The binder, a nanobody (VHH), covered a surface of the SirA-like protein from Bacillales made of a short strand near the N-terminus, the loops at either end of it, and parts of the neighbouring strands and a helix.

Target sequence: MSIKKQDQVLVSGSLDVRGESCPYPELYTLDAIKQLESGQILEVIADCPQSFINVPESAEKHGHKVLNTVKNGSTSYFYIQVK

Starting binder sequence: EVQLVESGGGVVQPGRSLRLSCAASGFAISDYFMHWVRQAPGKGLEWIGYILRRGETLYNPSLKSLVTISRDDSTNTLYLQMNSLRAEDTAIYYCAKPSDERLALVDAYSIAYWGKGTLVTVSS

The two are predicted to dock like this:
């Protein structure tokens, strides 16, 4: 499986939290979403293992839509549409 | 003090290529997303693309086939390669830096720090 970056998903921004320990990727994701408008899409790039579950779950808990999740090795890419 | 100085602009013929440079000081470009943005005469700001801290790039879909962003961390310099230039590419080109090292938005109006720009004129 190869990573298809932003080329296949139109995003309004990118948040790079690789190198951050859990739970900070999840917290930074929610904070970054506050800077976007309803309907905009944020790309989140994380490499903490728990982020594969925690980032999409937290986004959905707060009403946002996870459009796609892509994993390449230890790195996860999440595409989250702001409610 | 954050400073961004663009260079490499000038008059070029349609169909030609041009590489712009952005010399950065006061911070390491490897620590931040870096943006290129342009403004055509009488138009609003148009976001061109950004480069992530680890070198991945995102481009405006309408410009993606025409532009490439790169950087040289050892000289703290950002580059914009433009190919197949057209008259509508006439604009002042800016490099720009966000305030947050982790987050970059494609909205050019949200970017915190700007260079002074370099003019590109595409003309016969």
């Amino acid at each position: 499986m190869s990573i298809k970056k932003q080329d296949q998903v139109l995003v309004s921004g990118s948040l790079d939290v690789r190198g951050e320990s859990c739970p900070y990727p999840e917290l930074y994701t929610l904070d970054a979403i506050k800077q976007l408008e309803s309907g905009q899409i944020l790309e989140v790039i994380a490499d903490c293992p728990q982020s594969f579950i925690n980032v999409p779950e937290s986004a959905e808990k707060h009403g946002h839509k996870v459009l796609n999740t892509v994993k390449n090795g230890s790195t996860s890419y999440f595409y989250i549409q702001v409610k | 003090e954050v400073q961004l100085v663009e260079s490499g602009g000038g008059v070029v013929q349609p169909g030609r290529s041009l590489r712009l440079s952005c010399a950065a000081s006061g911070f390491a470009i490897s620590d931040y997303f870096m943006h290129w943005v342009r403004q055509a005469p009488g138009k609003g700001l148009e976001w061109i693309g950004y480069i992530l801290r680890r070198g991945e790039t995102l481009y405006n879909p309408s410009l993606k086939s025409l532009v490439t962003i790169s950087r040289d961390d050892s000289t703290n310099t950002l580059y914009l390669q433009m190919n197949s230039l057209r008259a509508e590419d006439t604009a002042i080109y800016y490099c720009a830096k966000p305030s947050d090292e982790r987050l970059a938005l494609v909205d050019a109006y949200s970017i915190a720090y700007w260079g002074k720009g370099t003019l590109v004129t595409v003309s016969s």

All structures and binding effects described here were computed, and none was measured. Residues are numbered sequentially along each chain rather than by an antibody scheme.

In the starting model, the binder's CDR3 ran alongside target residues S12 to D16, while side chains from CDR1 and CDR2 met target S14, D16 and R18. Each round changed the parent sequence, meaning the best design up to that point, and was compared with it.

## Round 1: R102Q and A104Y

Both changes lay in CDR3. Binder R102 had a backbone hydrogen bond with target D16, a salt bridge with E20 and contact with Y28, and binder A104 paired its backbone with that of target S14. R102Q with A104Y was predicted to be strongly deleterious. The variant could not be placed reliably on the target. Lost charge at 102 or added bulk at 104 could each have been responsible.

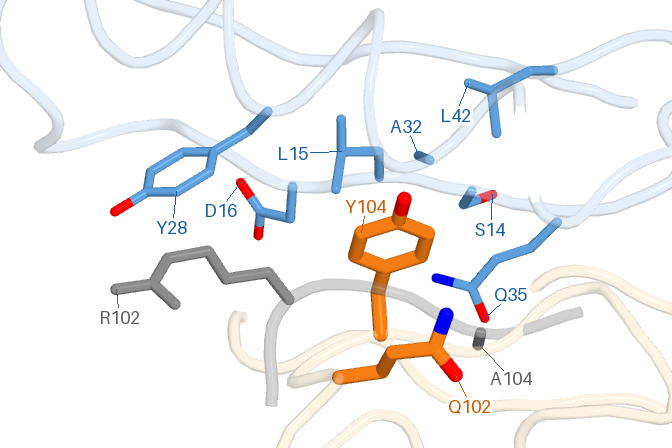
R102Q and A104Y laid onto the parent's pose near target S14, D16 and Y28, with old side chains gray, new ones orange and target residues blue. Only one of the repeated predictions is pictured each time, with dashes for its possible hydrogen bonds; the text counts only contacts that most of the models share.

## Round 2: F33T and A104N

F33T removed a CDR1 ring that rested on target S14 and D16, and A104N enlarged the residue paired with the S14 backbone. Computed binding went down sharply, and no dependable binding geometry emerged. Threonine may have covered too little surface, or asparagine may have crowded the paired backbones.

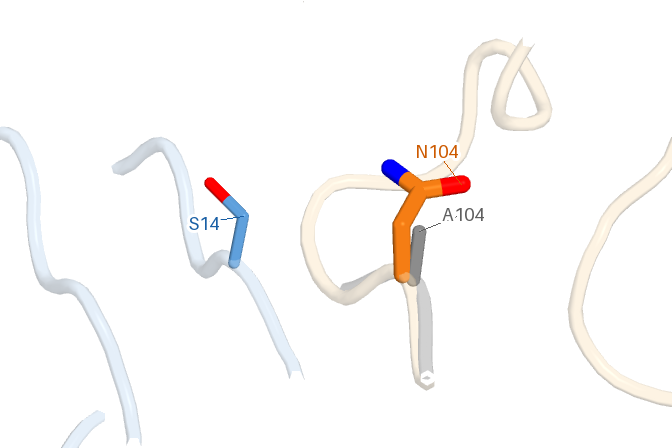
The A104N change beside target S14.

## Round 3: Y50D

Y50, in the binder's CDR2, lay against target S14 and hydrogen-bonded to both its backbone and its side chain. Y50D gave a large predicted loss, leaving the binder without a well-defined position. Aspartate can accept hydrogen bonds, but it was probably too short to reach where the tyrosine hydroxyl had been, and it offered no ring to pack with.

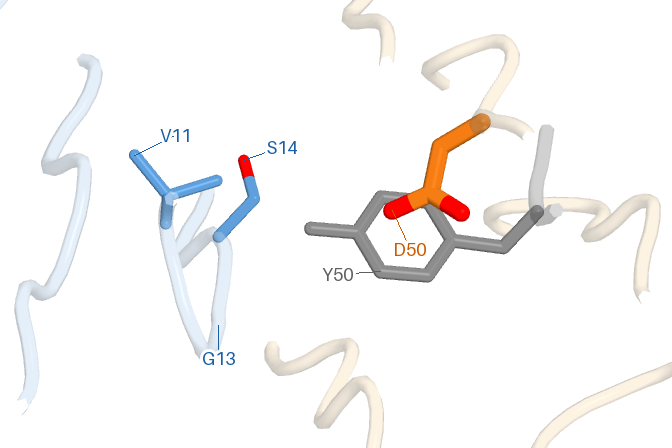
Y50D with target V11, G13 and S14.

## Round 4: L103Y

L103Y replaced the CDR3 leucine that sat against L15 on the target's strand and A32 on its helix. The change was predicted to be severely damaging, and the modelled complex became uncertain. A likely reading was that this nonpolar spot suited a leucine better than a long, rigid aromatic side chain.

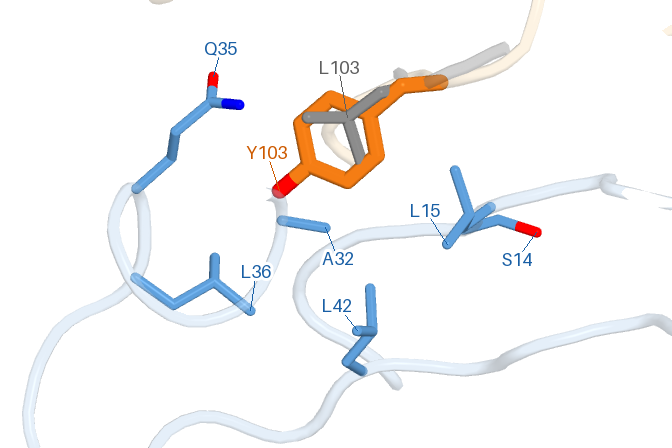
L103Y among target L15, A32, Q35, L36 and L42.

## Round 5: A104G

A104G took the methyl group off the binder residue whose backbone was hydrogen-bonded to target S14. Computed binding went up, and the variant became the parent sequence. Glycine kept the hydrogen bond, although binder L105 lost its contact with target L36. The contacts did not explain the gain, but having no side chain may have let the loop settle against the strand with less strain.

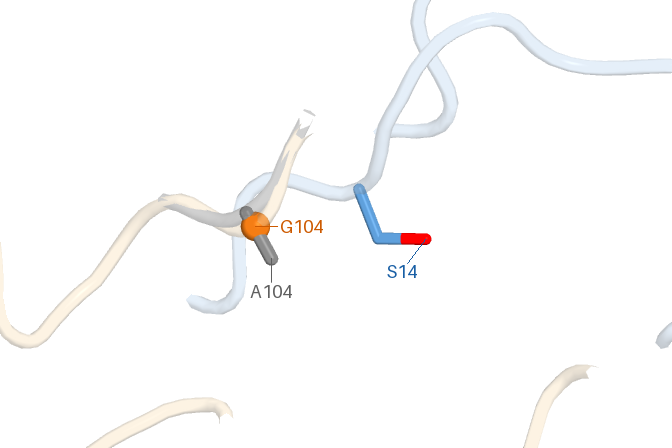
A104G next to target S14.

## Round 6: R54E

Binder R54, in CDR2, leaned on target R18, bringing two positive charges close together. The charge reversal R54E was predicted to be neutral and was not kept. Glutamate still touched R18 but formed no salt bridge with it. Charge seemed to matter little here, perhaps because water screened the pair.

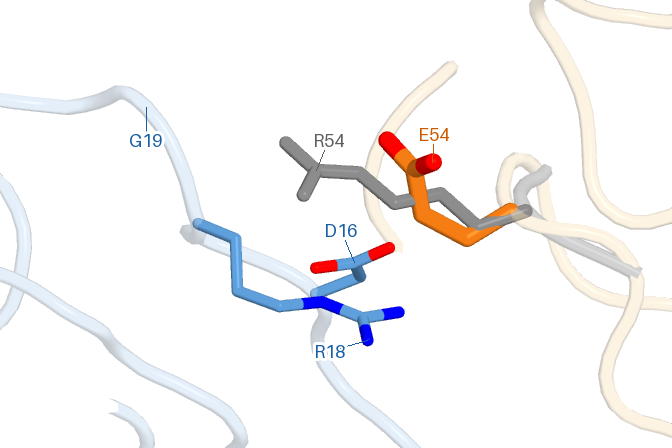
R54E with target D16, R18 and G19.

## Round 7: L103F

L103F put a purely hydrophobic ring in place of the leucine touching target L15 and A32. The result was a large predicted loss. Phenylalanine retained both contacts and also reached target S14, Q35 and L42. As with tyrosine, the ring may have been too large for the space, so that the extra contacts reflected crowding more than a closer fit.

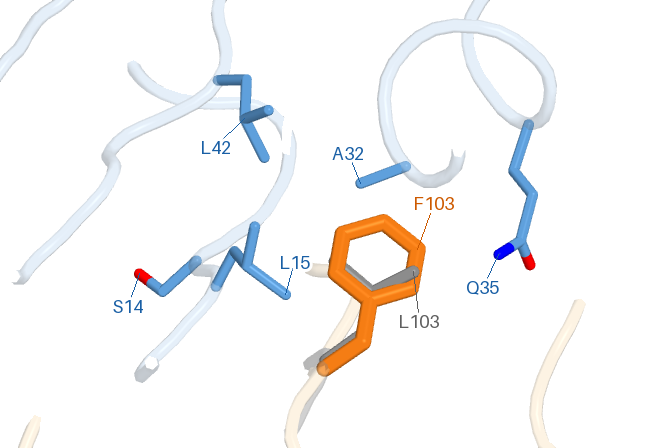
L103F amid target S14, L15, A32, Q35 and L42.

## Round 8: A108P

A108 lay further along the binder's CDR3 and had no lasting contact with the target. A108P was predicted to be beneficial and joined A104G in the parent sequence. Proline made no steady contact either, so the effect was presumably indirect. Its ring restricts the backbone and may have helped hold the loop in its bound shape.

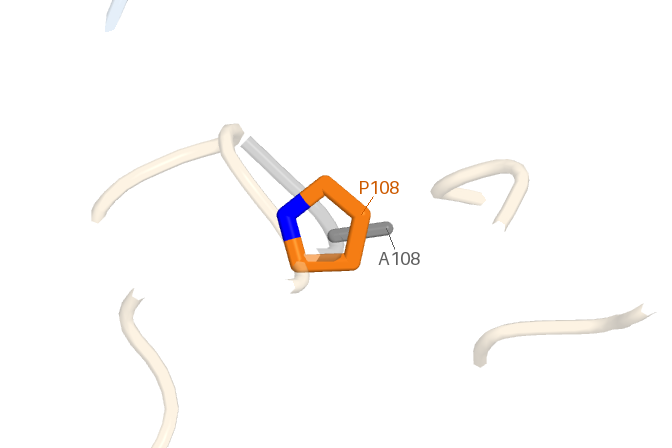
A108P, with no target residue near enough to be drawn.

## Round 9: A112P

A112P placed a proline at another CDR3 alanine that did not engage the target. It was predicted to be tolerated, with no real gain, and the parent sequence stayed as it was. The proline also stayed clear of the target. Stiffening this part of the loop apparently did little for the segment that met the strand.

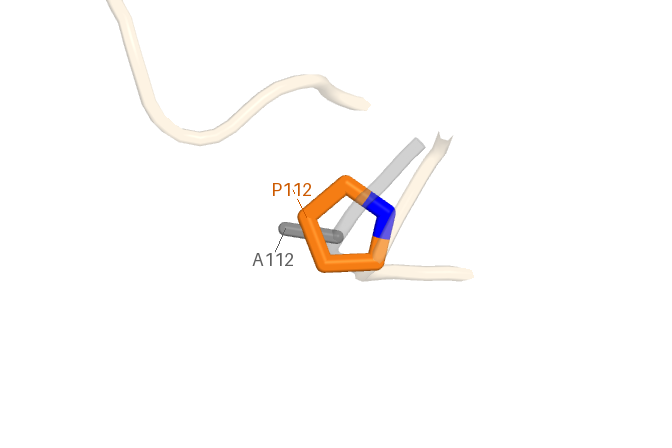
A112P, with no target residue within drawing distance.

## Round 10: R53Y

In the parent's model, R53 of the binder's CDR2 hydrogen-bonded to the backbone of target D16. With R53Y, computed binding fell steeply and no trustworthy arrangement of the complex remained. A flexible, positive side chain probably suited the surroundings of this aspartate in a way that a stiff, neutral ring did not.

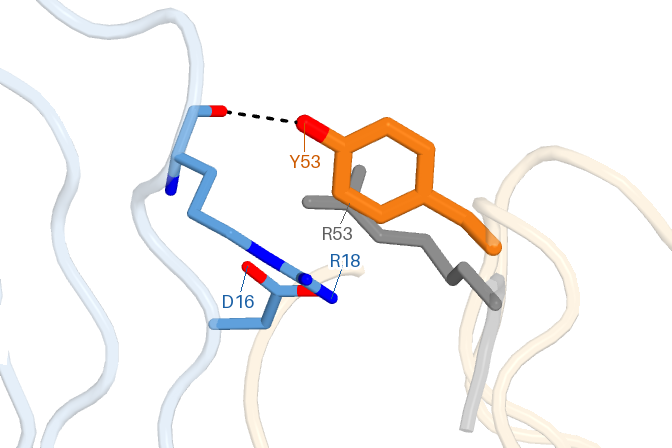
R53Y near target D16 and R18.

## Round 11: L103V and G104H

L103V shortened the binder side chain lying on target L15 and A32, while G104H added a ring at the backbone pairing with target S14. Together they were predicted to be highly deleterious. The binder had no reliable placement. Valine may have fallen short of the hydrophobic patch and histidine may have pushed the backbones apart, but their effects could not be separated.

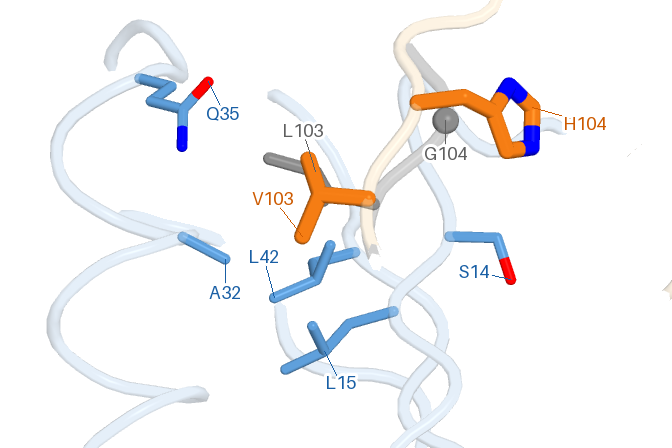
L103V and G104H with target S14, L15, A32, Q35 and L42.

## Round 12: R102Y

At this stage binder R102 paired its backbone with target D16 and rested against target Y28. R102Y brought a large predicted loss, and the binding geometry was no longer well defined. Although tyrosine could in principle stack on Y28, the site seemed to prefer arginine's slender chain, its charge, or both.

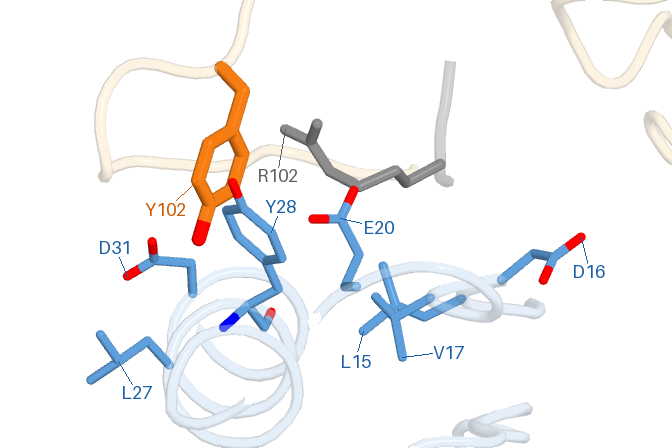
R102Y laid onto the parent's pose near target D16, E20, Y28 and D31.

## Round 13: L58R and E101P

L58R changed a CDR2 leucine that only grazed target V11, and E101P changed a CDR3 glutamate with no persistent target contact. The pair was predicted to be advantageous, and both entered the parent sequence. Binder R58 formed a salt bridge with target E43, whereas P101 made no steady contact. The new charge pair, a stiffer CDR3, or both could have produced the gain, since neither change was tried alone.

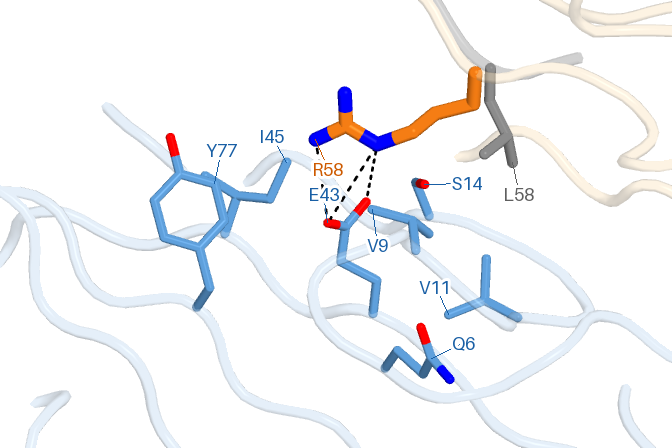
L58R with target V11, E43, I45 and Y77.

## Round 14: R53W

In the updated parent, binder R53 had both a hydrogen bond to the backbone of target D16 and a salt bridge with its side chain. R53W was predicted to be deleterious. Tryptophan lay against D16 and hydrogen-bonded to it, but the salt bridge was gone, and binder E56 now sat near the like charge of D16. As with tyrosine, the likely cost was losing a positive charge among acidic groups.

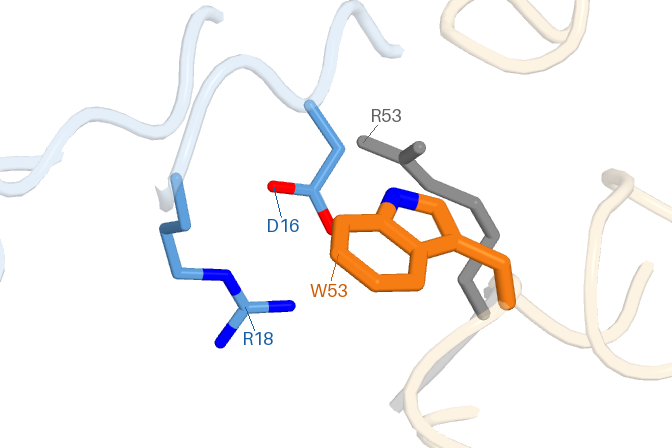
R53W beside target D16 and R18.

## Round 15: L103F and V106P

L103F, at the contact with target L15 and A32, was combined with V106P, at a CDR3 valine that touched target S12 and shared a backbone hydrogen bond with it. Computed binding dropped a long way. The ring again spread to target S14 and Q35, and proline stayed against S12 without the hydrogen bond. L103F alone had already been heavily penalized, so the proline's share was unclear from this round.

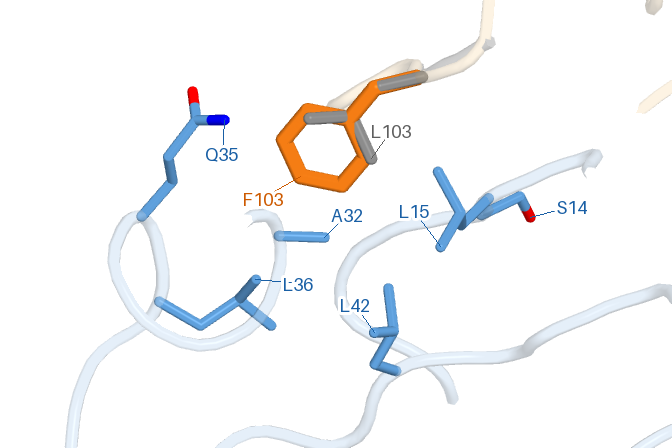
L103F surrounded by target S14, L15, A32, Q35, L36 and L42.

## Round 16: L52N and L103F

Binder L52, in CDR2, lightly brushed target R18 and I45, and binder L103 lay on target L15 and A32. L52N with L103F gave a predicted loss. Asparagine made only faint contact with target D16 and R18, while phenylalanine added G13, S14, Q35 and L42. Binder R58 and L105 picked up target V11 and L36 respectively, but binder Y50 lost its hydrogen bonds to S14, suggesting a shifted interface. The contacts did not clearly explain why the loss was milder than in the other L103F variants.

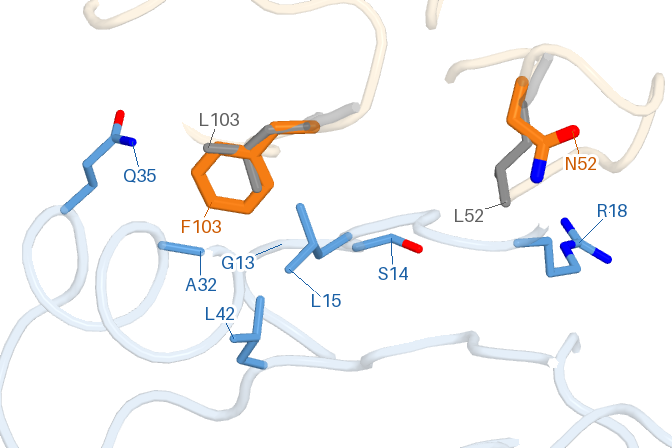
L52N and L103F with target S14, L15, R18, A32 and L42.

## Round 17: V106P

V106P was next made alone, at the valine that lay against target S12 and paired with its backbone. It was predicted to be very damaging. Proline preserved the packing but not the hydrogen bond. Because proline has no amide hydrogen and little backbone freedom, it probably undid this end of the pairing between CDR3 and the target.

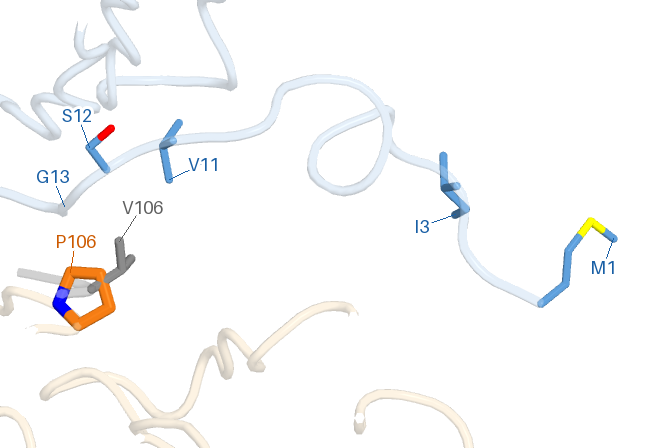
V106P near target V11, S12 and G13.

## Round 18: L52Y

L52Y enlarged the binder leucine that skimmed target R18 and I45. Computed binding went down. Tyrosine settled on target D16 and binder R58 touched target V11, but binder Y50 lost both its hydrogen bonds and its packing with target S14. Those bonds had disappeared in both variants that replaced L52, so the leucine may have helped keep Y50 in position.

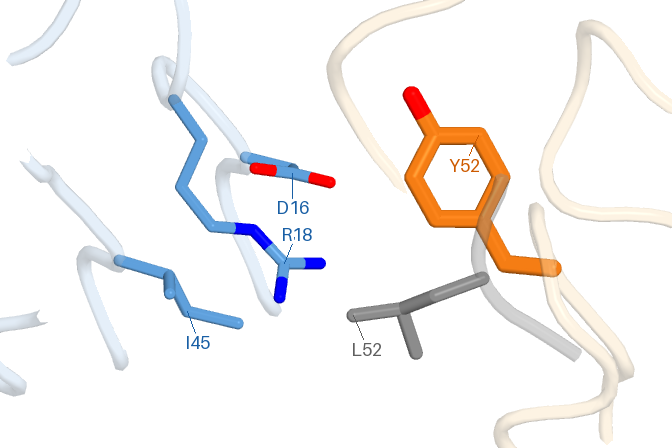
L52Y with target D16, R18 and I45.

## Round 19: G104N

G104N gave a side chain to the binder glycine paired with target S14. The predicted loss was large. The backbone hydrogen bond survived, but binder Y50 no longer bonded to or rested on S14. Asparagine probably intruded on the space where Y50 met the strand, consistent with glycine outranking alanine and with the poor showing of every variant carrying something larger here.

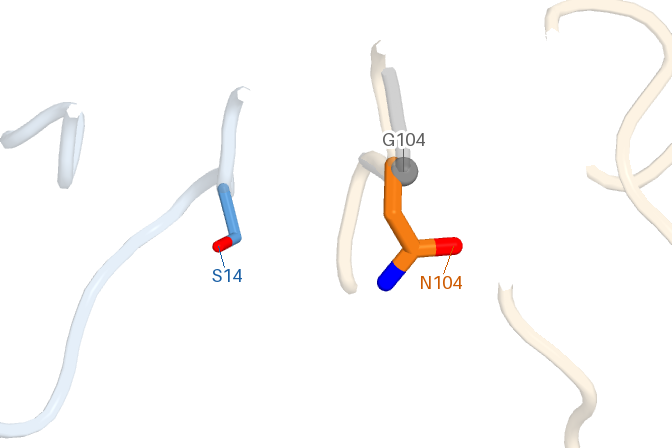
G104N alongside target S14.

## The final design

The best design was the parent sequence from round 13, carrying L58R, E101P, A104G and A108P. Its computed binding was far better than that of the starting design, and its interface was modelled with confidence.

Final binder sequence: EVQLVESGGGVVQPGRSLRLSCAASGFAISDYFMHWVRQAPGKGLEWIGYILRRGETRYNPSLKSLVTISRDDSTNTLYLQMNSLRAEDTAIYYCAKPSDPRLGLVDPYSIAYWGKGTLVTVSS

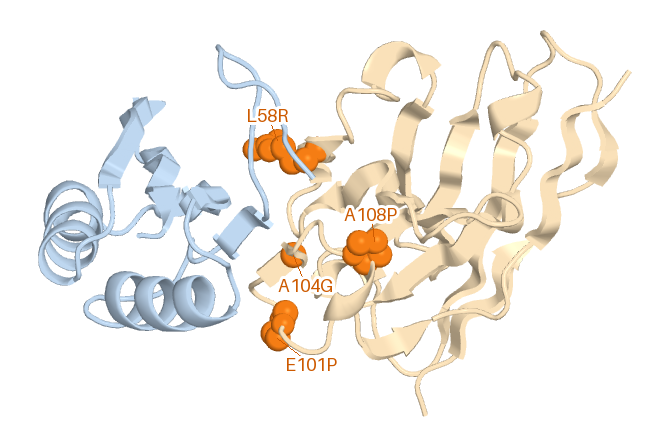
The whole final complex, with the target pale blue, the binder pale orange and the side chains that differ from the start as orange spheres.

## What the predictions favored

The predictions favored a CDR3 that paired backbone to backbone with the target, through binder R102, G104 and V106 opposite target D16, S14 and S12. Position 104 did best with no side chain, 102 with an arginine lying on target Y28, and 106 with a residue able to keep the backbone hydrogen bond. At 103, leucine suited target L15 and A32 better than aromatic rings, even though phenylalanine touched more of the target.

Around this core, binder F33 covered target S14 and D16, and the long aromatic side chain of binder Y50 hydrogen-bonded to S14, possibly supported by binder L52. Complementary charges completed the interface, with binder R53, E56 and R58 facing target D16, R18 and E43 respectively. Binder position 54 accepted either charge.

Proline was favored or tolerated only away from direct contact: it gave a predicted gain at binder position 108, was part of one at 101, and was neutral at 112. The changes to avoid in the binder, by these predictions, were proline at 106, aromatic rings at 53, 102 or 103, larger side chains at 104, and anything that cost Y50 its hold on target S14.